The target is a DUF2249 domain-containing protein.

Target sequence: MTQSASTIQLDLRVLAPRERHPLIFSAFGELGIGQSLELINDHDPRPLQSQFQVERPGQFSWDYLERGPGTWRVAITKVASAASAGHCCGGCGGGA

Starting binder sequence: SDRFIDRLVDRLPSFYSELTKRRIRRFVRRRAGRSRRRIRRLVERIYDNILWDDRIYDLIWNQ

Modelled complex:
């Protein structure tokens, strides 16, 4: 059984912060299920992890490949979401 | 003022959910006073840093 996923790499260290945001979410959107976006950063991207949970709940897994101190590497893998497998709707409207 | 803030936040990229934009708008309204220059700088600082700076992220979500 082959390790399947092609991996898109984004080196965030060479990008201005405003460039990072759209590239990350665009690259994730282009992934198929099981494919990964690999981020290379100069610090732990914890706020990004948290925001991914807000913007793409249940649609990704987050795995550290390298944990600093100078280089942080994270793989964000697109997974089949709870929304695609079944509708988990109740919370979507309740908080507004 | 609030309409200026709304315009700036609405221009944020569409991959941000309305929930996220609402949180940013609320935070900016509480902190920026009435100066348009100060408002713009705050929105831009948030946009540049919310995904990278734990302090900024927490200010938006834990207020």
């Amino acid at each position: 059984m082959t390790q399947s996923a092609s991996t898109i790499q984004l080196d965030l260290r060479v990008l201005a912060p405003r460039e990072r945001h759209p590239l990350i979410f665009s690259a994730f959107g282009e992934l198929g299920i099981g494919q990964s976006l690999e981020l290379i950063n100069d610090h732990d991207p914890r706020p990004l992890q948290s925001q991914f949970q807000v913007e793409r709940p249940g649609q990704f897994s987050w795995d550290y490949l390298e944990r600093g101190p100078g280089t942080w590497r994270v793989a964000i893998t697109k997974v089949a979401s709870a929304a695609s497998a079944g509708h988990c709707c109740g919370g979507c409207g309740g908080g507004a | 003022s609030d309409r200026f803030i709304d315009r700036l936040v609405d221009r944020l990229p569409s991959f941000y959910s309305e929930l996220t934009k609402r949180r940013i708008r609320r935070f900016v309204r509480r902190r920026a006073g009435r100066s348009r220059r100060r408002i713009r700088r705050l929105v831009e600082r948030i946009y540049d840093n919310i995904l990278w700076d734990d302090r900024i992220y927490d200010l938006i979500w834990n207020q």

Every complex described here is a computed model, so the binding outcomes drawn from them are predictions rather than measurements.

The first mutant of the binder carries Phe15Leu, Ile46Gly and Leu51Pro. The result is a large predicted loss, so the starting sequence remains the working design. Binder loop residue Phe15 ordinarily rests on target His21, Pro22 and Phe25. Binder Leu51, in another loop, touches target His21, Leu48 and Gln51 and shares a main-chain hydrogen bond with Leu48. The mutant cannot be placed reliably on the target. Proline may distort that loop, while glycine may loosen helix 3 even though Ile46 has no steady target contact.

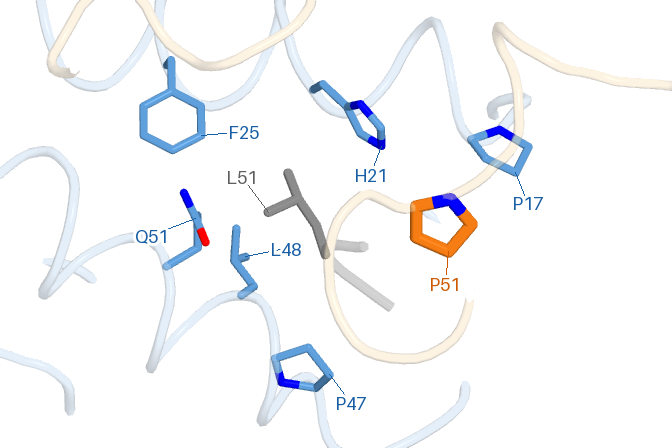
Leu51Pro is overlaid on the earlier pose near target His21, Leu48 and Gln51, with the old side chain gray, the new one orange and target residues blue. These views use one predicted model apiece and draw its polar contacts as dashes; the text follows the consensus of the predictions, so the two can differ.

Phe15Trp, Ile50Val and Trp52Ser together are expected to give a much weaker binder. Binder Ile50 only grazes the target, but its loop neighbor Trp52 lies against target Leu12, Arg20, His21, Ile24 and Leu48, with a hydrogen bond to His21 and a backbone one to His43. Serine is far too small to cover that surface, which could explain why no dependable complex emerges, although the other mutations may contribute.

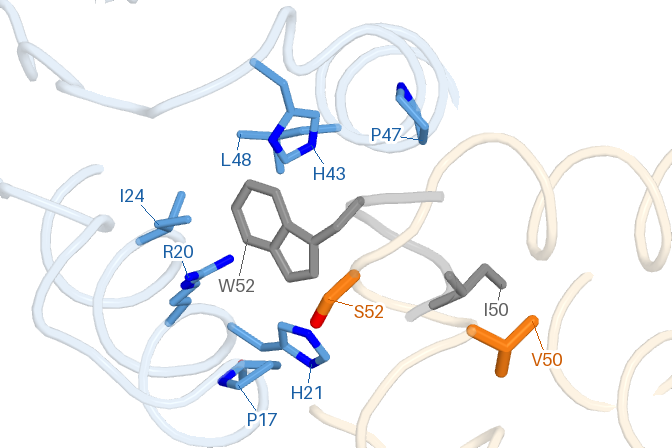
Trp52Ser and Ile50Val are overlaid on the earlier pose beside target Arg20, His21, Ile24 and Pro47.

Pairing Phe15Gly with Tyr57Ser brings a large predicted loss. One binder ring disappears from beside target His21 and Phe25, and another from helix 4, where Tyr57 meets target Pro47, Ser50 and Gln51. Neither replacement can bury comparable surface, a plausible reason the binding geometry becomes uncertain.

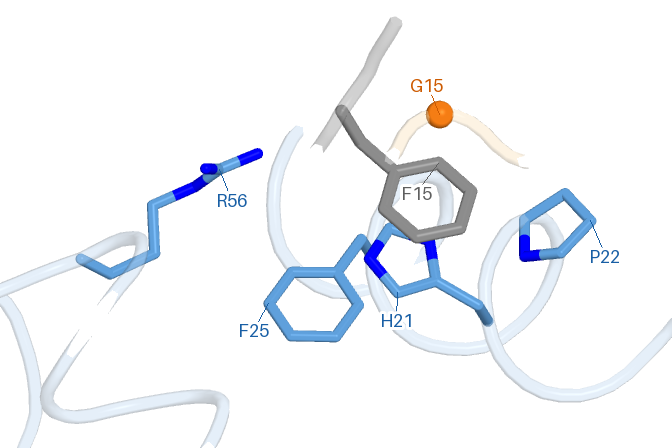
Phe15Gly is shown with target His21, Pro22 and Phe25.

With Tyr47Glu, Asp48Met and Trp52Thr, binding is predicted to be far weaker. In binder helix 3, Tyr47 leans on target Arg18 and His21, while Asp48 makes only glancing contact. Glutamate might seem a good partner for arginine, but it lacks tyrosine's flat face, and threonine cannot match the reach of Trp52. The loss of both rings may be why the mutant finds no clear seat.

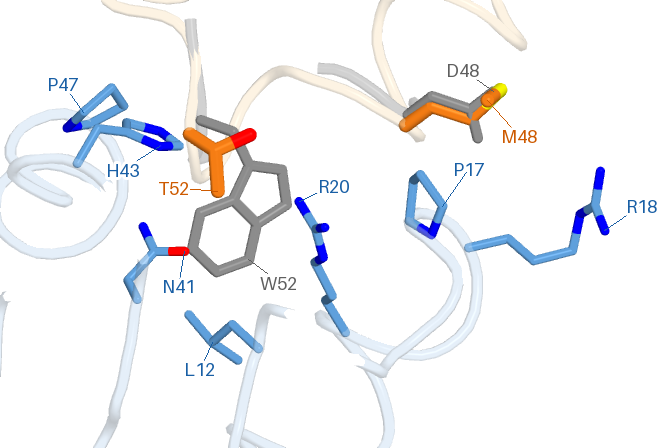
Trp52Thr and Asp48Met appear with target Leu12, Arg18 and Arg20.

The combination of Ile50Met, Tyr57Trp and Trp61Phe yields a predicted gain and becomes the working design. In binder helix 4, Trp57 keeps the contacts with target Pro47 and Ser50 and hydrogen-bonds to Gln51. Binder Phe61 gives up the old tryptophan's hydrogen bond to that glutamine and rests against it and target Val54. Met50 stays peripheral. Elsewhere, binder Tyr16 reaches target Gln51, and binder Trp52 loses its hydrogen bond to target His21. The two new rings may share this surface better, but no mutation can be credited alone.

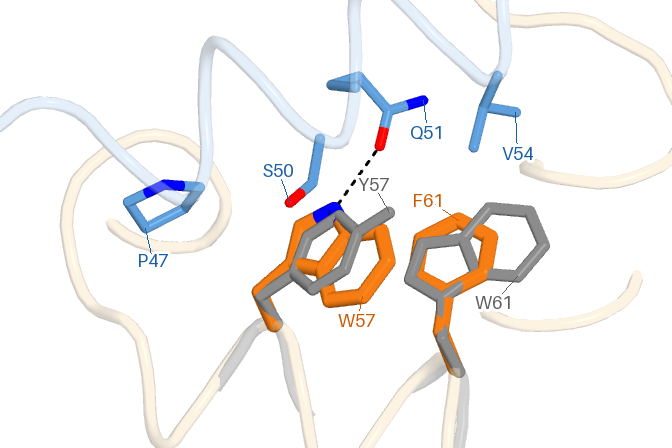
Tyr57Trp and Trp61Phe are shown with target Pro47, Ser50, Gln51 and Val54.

Next come Phe15Tyr, Tyr47Phe and Leu51Val, for a large predicted loss. All three original binder residues touch target His21. The mutations add a hydroxyl to one ring, remove it from another, and shorten the leucine whose backbone bonds to target Leu48. No reliable arrangement remains to inspect, but the result suggests that even conservative changes can upset the fit around this histidine.

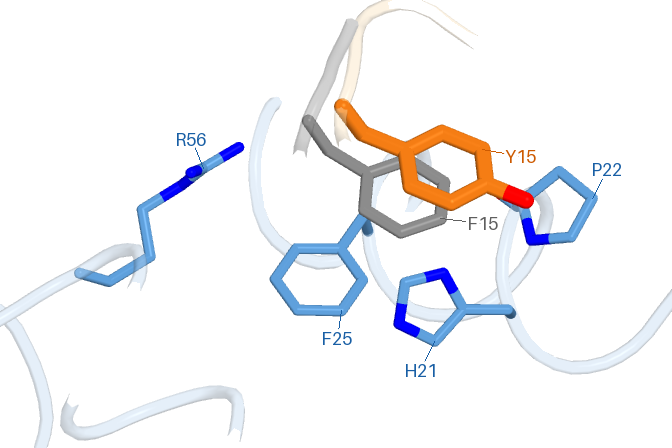
Phe15Tyr is drawn beside target His21, Pro22 and Phe25.

The mutant with Leu19Arg and Ile56Leu is expected to be a weaker binder. Binder position 19, in helix 2, loses a faint touch on target Val54, and position 56, in helix 4, has no steady target contact either way. Binder Pro13 gains target Phe25, and binder Phe15 trades target His21 for Glu55 and Arg56. Two polar links also vanish, perhaps outweighing the additions: the hydrogen bond from binder Thr20 to target Gln51, and the salt bridge from binder Asp48 to target Arg18.

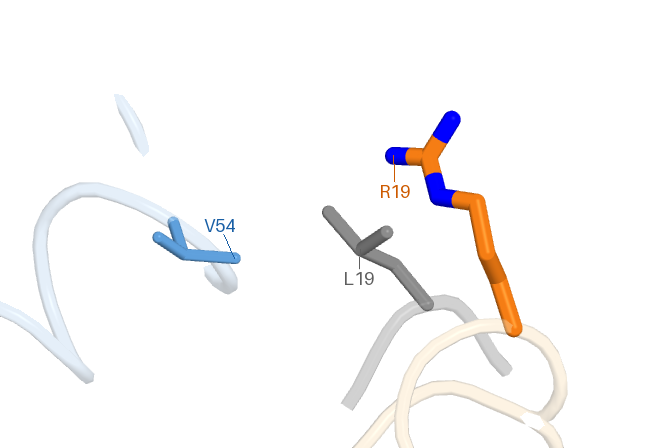
Leu19Arg is shown with target Val54.

Asp48Trp with Trp57Gln produces a large predicted loss. The first mutation replaces the charged partner of target Arg18 with a bulky neutral ring. The second strips the indole from target Pro47 and Ser50. Glutamine can form hydrogen bonds but offers little nonpolar surface, so either change could account for the absence of a well-defined complex.

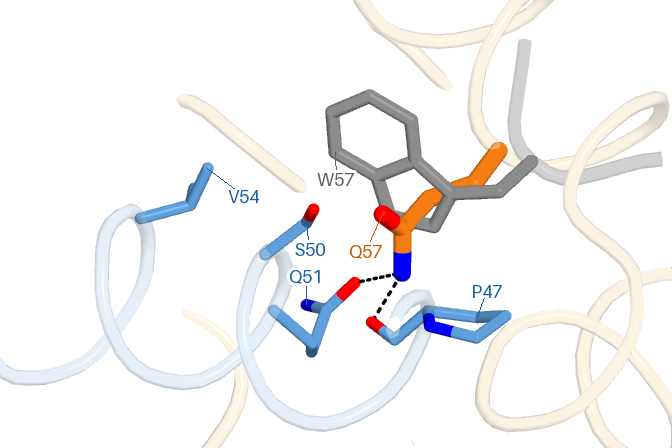
Trp57Gln appears beside target Pro47, Ser50 and Gln51.

Combining Asp54Pro and Trp57Tyr leads to a predicted loss. In binder helix 4, Pro54 touches target Pro47 as aspartate does, and Tyr57 retains the contacts with target Pro47 and Ser50 and the hydrogen bond to Gln51. Binder Tyr16 gains a hydrogen bond to target His21, but binder Phe61 comes away from target Gln51 and Val54. The cost may therefore arise farther along the helix than either mutation.

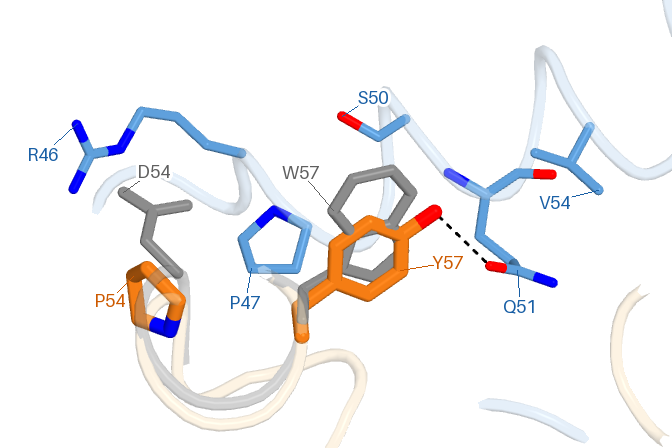
Trp57Tyr and Asp54Pro are drawn with target Pro47, Ser50, Gln51 and Val54.

For Tyr16Arg, Glu44Tyr and Tyr47Ser, the prediction is a much weaker binder. Binder loop residue Tyr16 normally lies against target Gln51, whereas Glu44 in helix 3 only brushes target Arg18. Serine at binder position 47 removes the ring that meets target Arg18 and His21. Losing two contacting tyrosines is a likely cause, though the mutant's placement is too uncertain to confirm it.

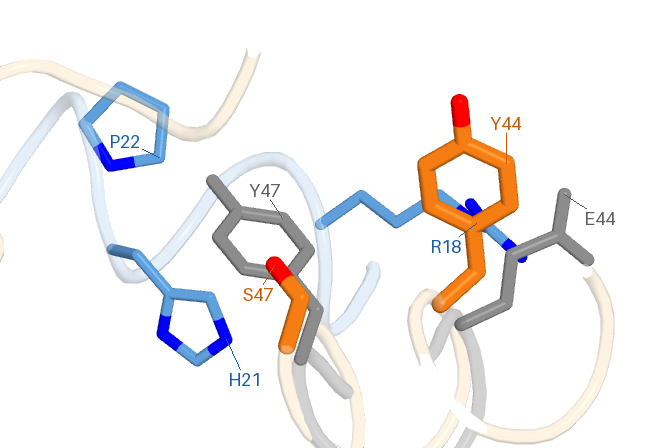
Tyr47Ser and Glu44Tyr are overlaid on the earlier pose near target Arg18, His21 and Pro22.

Trp52Phe and Trp57Ile come with a large predicted loss. Both replacements are hydrophobic, yet the mutant has no convincing docked position. Binder Trp52 spans target Leu12, Arg20, His21, Ile24 and Leu48, and binder Trp57 combines packing with a hydrogen bond to target Gln51. At one or both sites, size and shape appear to matter beyond simple greasiness.

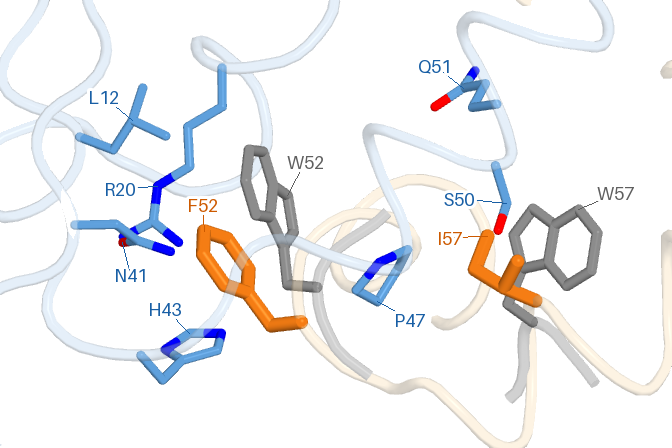
Trp52Phe and Trp57Ile are shown with target Leu12, Arg20, Pro47 and Gln51.

Leu12Phe, Leu19Arg and Asp54Pro produce a large predicted gain, and all three enter the working design. Neither binder Phe12, in a loop, nor Arg19 touches the target steadily, and Pro54 keeps the existing contact with target Pro47. Nearby loop residues change partners: binder Pro13 gains target Phe25, while binder Phe15 leaves target His21 and picks up Phe52 and Glu55. Phe12 may reshape that loop and proline may stiffen its end of helix 4, but the contacts do not explain the size of the gain. Leu19Arg and Asp54Pro each appear in an earlier predicted loss, so a mutation cannot be judged from one combination.

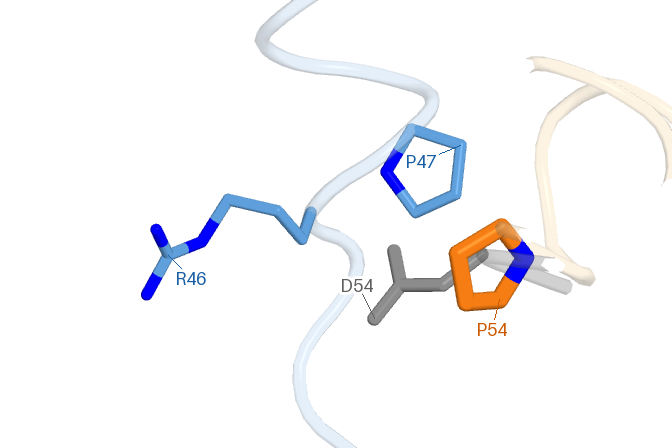
Asp54Pro is drawn with target Arg46 and Pro47.

A mutant bearing Tyr16Ser, Thr20Ile and Tyr47Lys is expected to bind far more weakly. In the working design, binder Tyr16 touches target His21, Phe25 and Gln51 and hydrogen-bonds to the histidine, while Thr20 in binder helix 2 hydrogen-bonds to target Glu55. Serine lacks the reach, isoleucine lacks the hydroxyl, and lysine would bring positive charge near target Arg18. Any of these could leave the complex as poorly defined as it is.

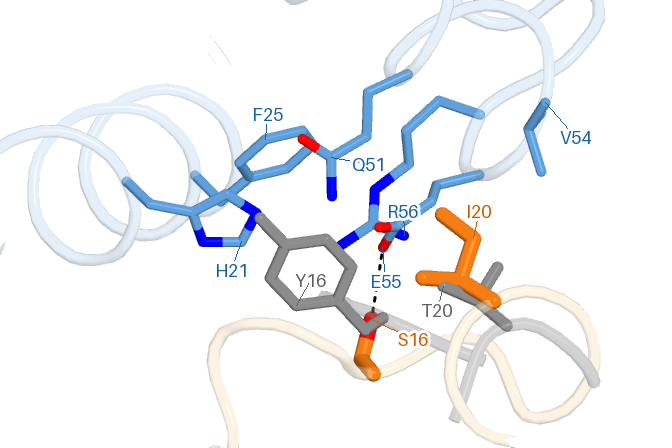
Tyr16Ser and Thr20Ile appear with target His21, Phe25, Gln51 and Glu55.

Met50Pro, Pro54Asp and Trp57Tyr amount to a large predicted loss. The latter two restore starting residues beside target Pro47, giving up a tryptophan that now also reaches target Val54. Binder Met50 hardly contacts the target, but proline there could bend the loop carrying Leu51 and Trp52. Since Asp54 and Tyr57 allow a modeled complex in the starting design, the new proline is a reasonable suspect for the lack of a trustworthy one here.

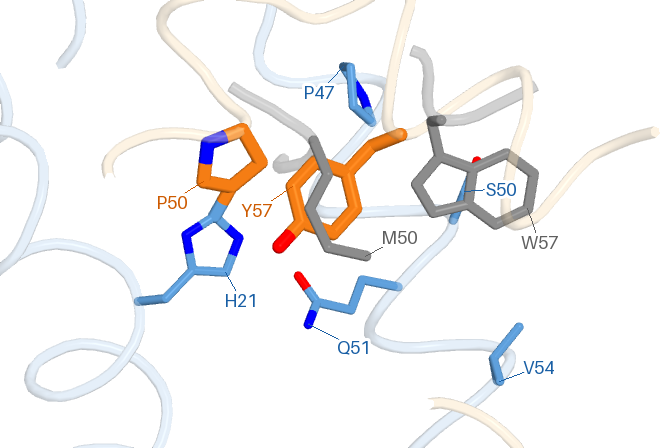
Trp57Tyr and Met50Pro are shown with target His21, Pro47, Gln51 and Val54.

With Arg23Leu and Ile56Leu, the design is expected to be a stronger binder, and both mutations are kept. Neither binder position, in helices 2 and 4 respectively, has a steady target contact before or after, so the interface offers no direct explanation. Leucine favors helices and might improve the binder's own packing. Ile56Leu also occurs in an earlier predicted loss, and its separate effect is unknown.

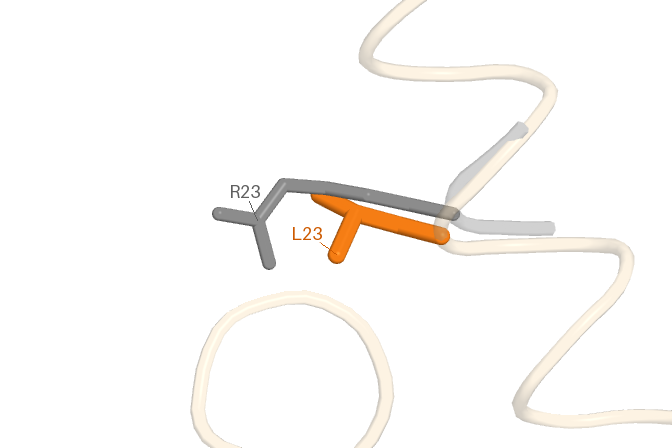
Arg23Leu is shown with no target residue close enough to draw.

Introducing Thr20His, Trp52Gln and Trp57Glu results in a large predicted loss. Binder Thr20 hydrogen-bonds to target Gln51 and Glu55, a geometry that the larger histidine may not reproduce. Both tryptophans give way to smaller polar side chains, probably poor partners for target Leu12, Ile24, Pro47 and Leu48. No credible binding mode emerges.

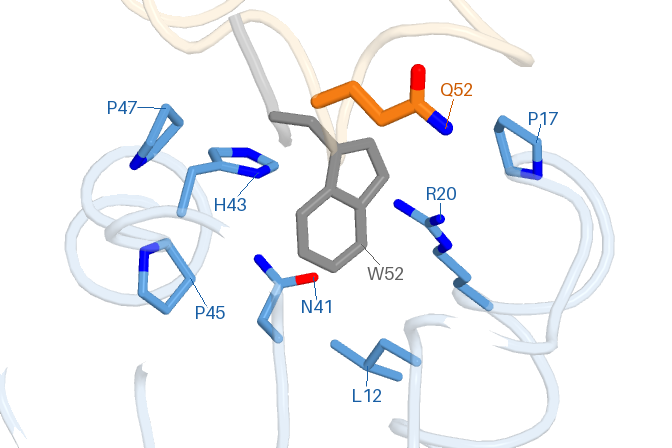
Trp52Gln is overlaid on the earlier pose near target Leu12, Arg20 and His43.

The set Asp48Glu, Asp53Gln and Trp57Phe is predicted to make a much weaker binder. Binder Glu48 keeps target Arg18 and adds Pro17, and loop position 53 still only skims target Pro47. Binder Phe57 rests on target Pro47, Ser50 and Gln51, but lacks tryptophan's hydrogen bond to Gln51 and its contact with Val54. This points toward the indole's NH and larger surface, without isolating them.

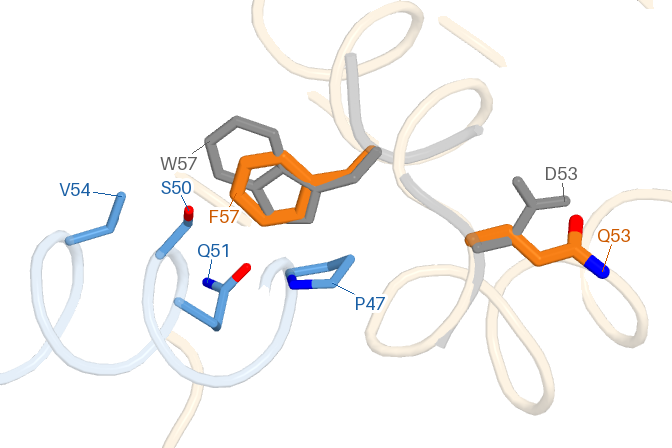
Trp57Phe and Asp53Gln are drawn with target Pro47, Ser50, Gln51 and Val54.

Phe15Tyr together with Asp48Phe gives a large predicted loss. Binder Phe15 sits among target Phe25, Phe52, Glu55 and Arg56, where an added hydroxyl may be hard to accommodate. Phenylalanine at binder position 48 removes the negative charge beside target Arg18. The mutant has no dependable placement, and the two effects cannot be separated.

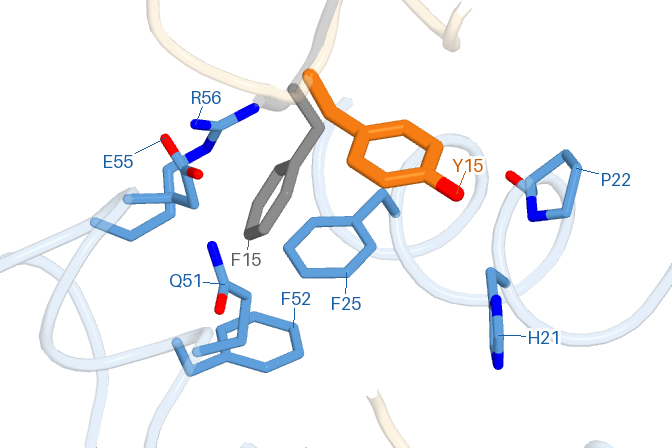
Phe15Tyr appears with target Phe25, Phe52, Glu55 and Arg56.

The best design overall carries Leu12Phe, Leu19Arg, Arg23Leu, Ile50Met, Asp54Pro, Ile56Leu, Tyr57Trp and Trp61Phe. Its interface is modeled with confidence, and it is expected to be a much stronger binder than the starting design.

Final binder sequence: SDRFIDRLVDRFPSFYSERTKRLIRRFVRRRAGRSRRRIRRLVERIYDNMLWDPRLWDLIFNQ

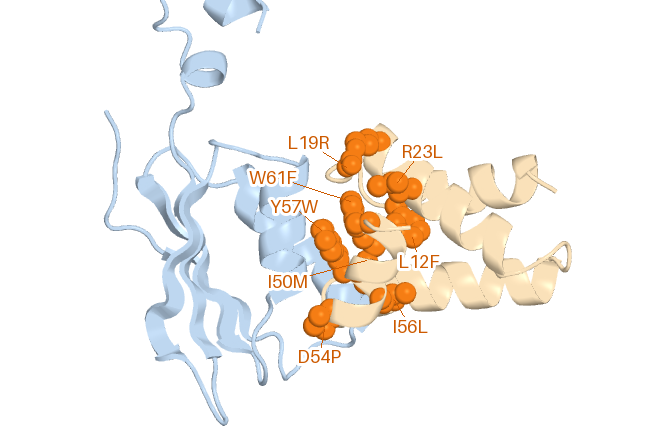
The whole final complex shows the target in pale blue, the binder in pale orange and side chains that differ from the start as orange spheres.

Against this target, the predictions favor broad aromatic and nonpolar contacts supported by hydrogen bonds. They favor tryptophan at binder position 52, covering target Leu12, Arg20, Ile24 and Leu48, and another at 57, spanning target Pro47, Ser50 and Val54 while bonding to Gln51. Binder Pro54 and Phe61 extend that second patch. The surface around target His21 and Phe25 takes binder Pro13, Phe15, Tyr16, Tyr47 and Leu51, the last also bonding through its backbone to target Leu48. Small hydroxyl side chains at binder positions 17 and 20 suit target Glu55, and binder Asp48 complements target Arg18.

The predictions disfavor combinations that shrink either tryptophan, replace binder Phe15 or Tyr47, or put proline at binder position 50 or 51. They also favor attention to the binder's own fold, since Phe12, Arg19, Leu23 and Leu56 accompany predicted gains without steady target contacts. Because every mutant changes several residues, these preferences are firmer as a pattern than at any single position.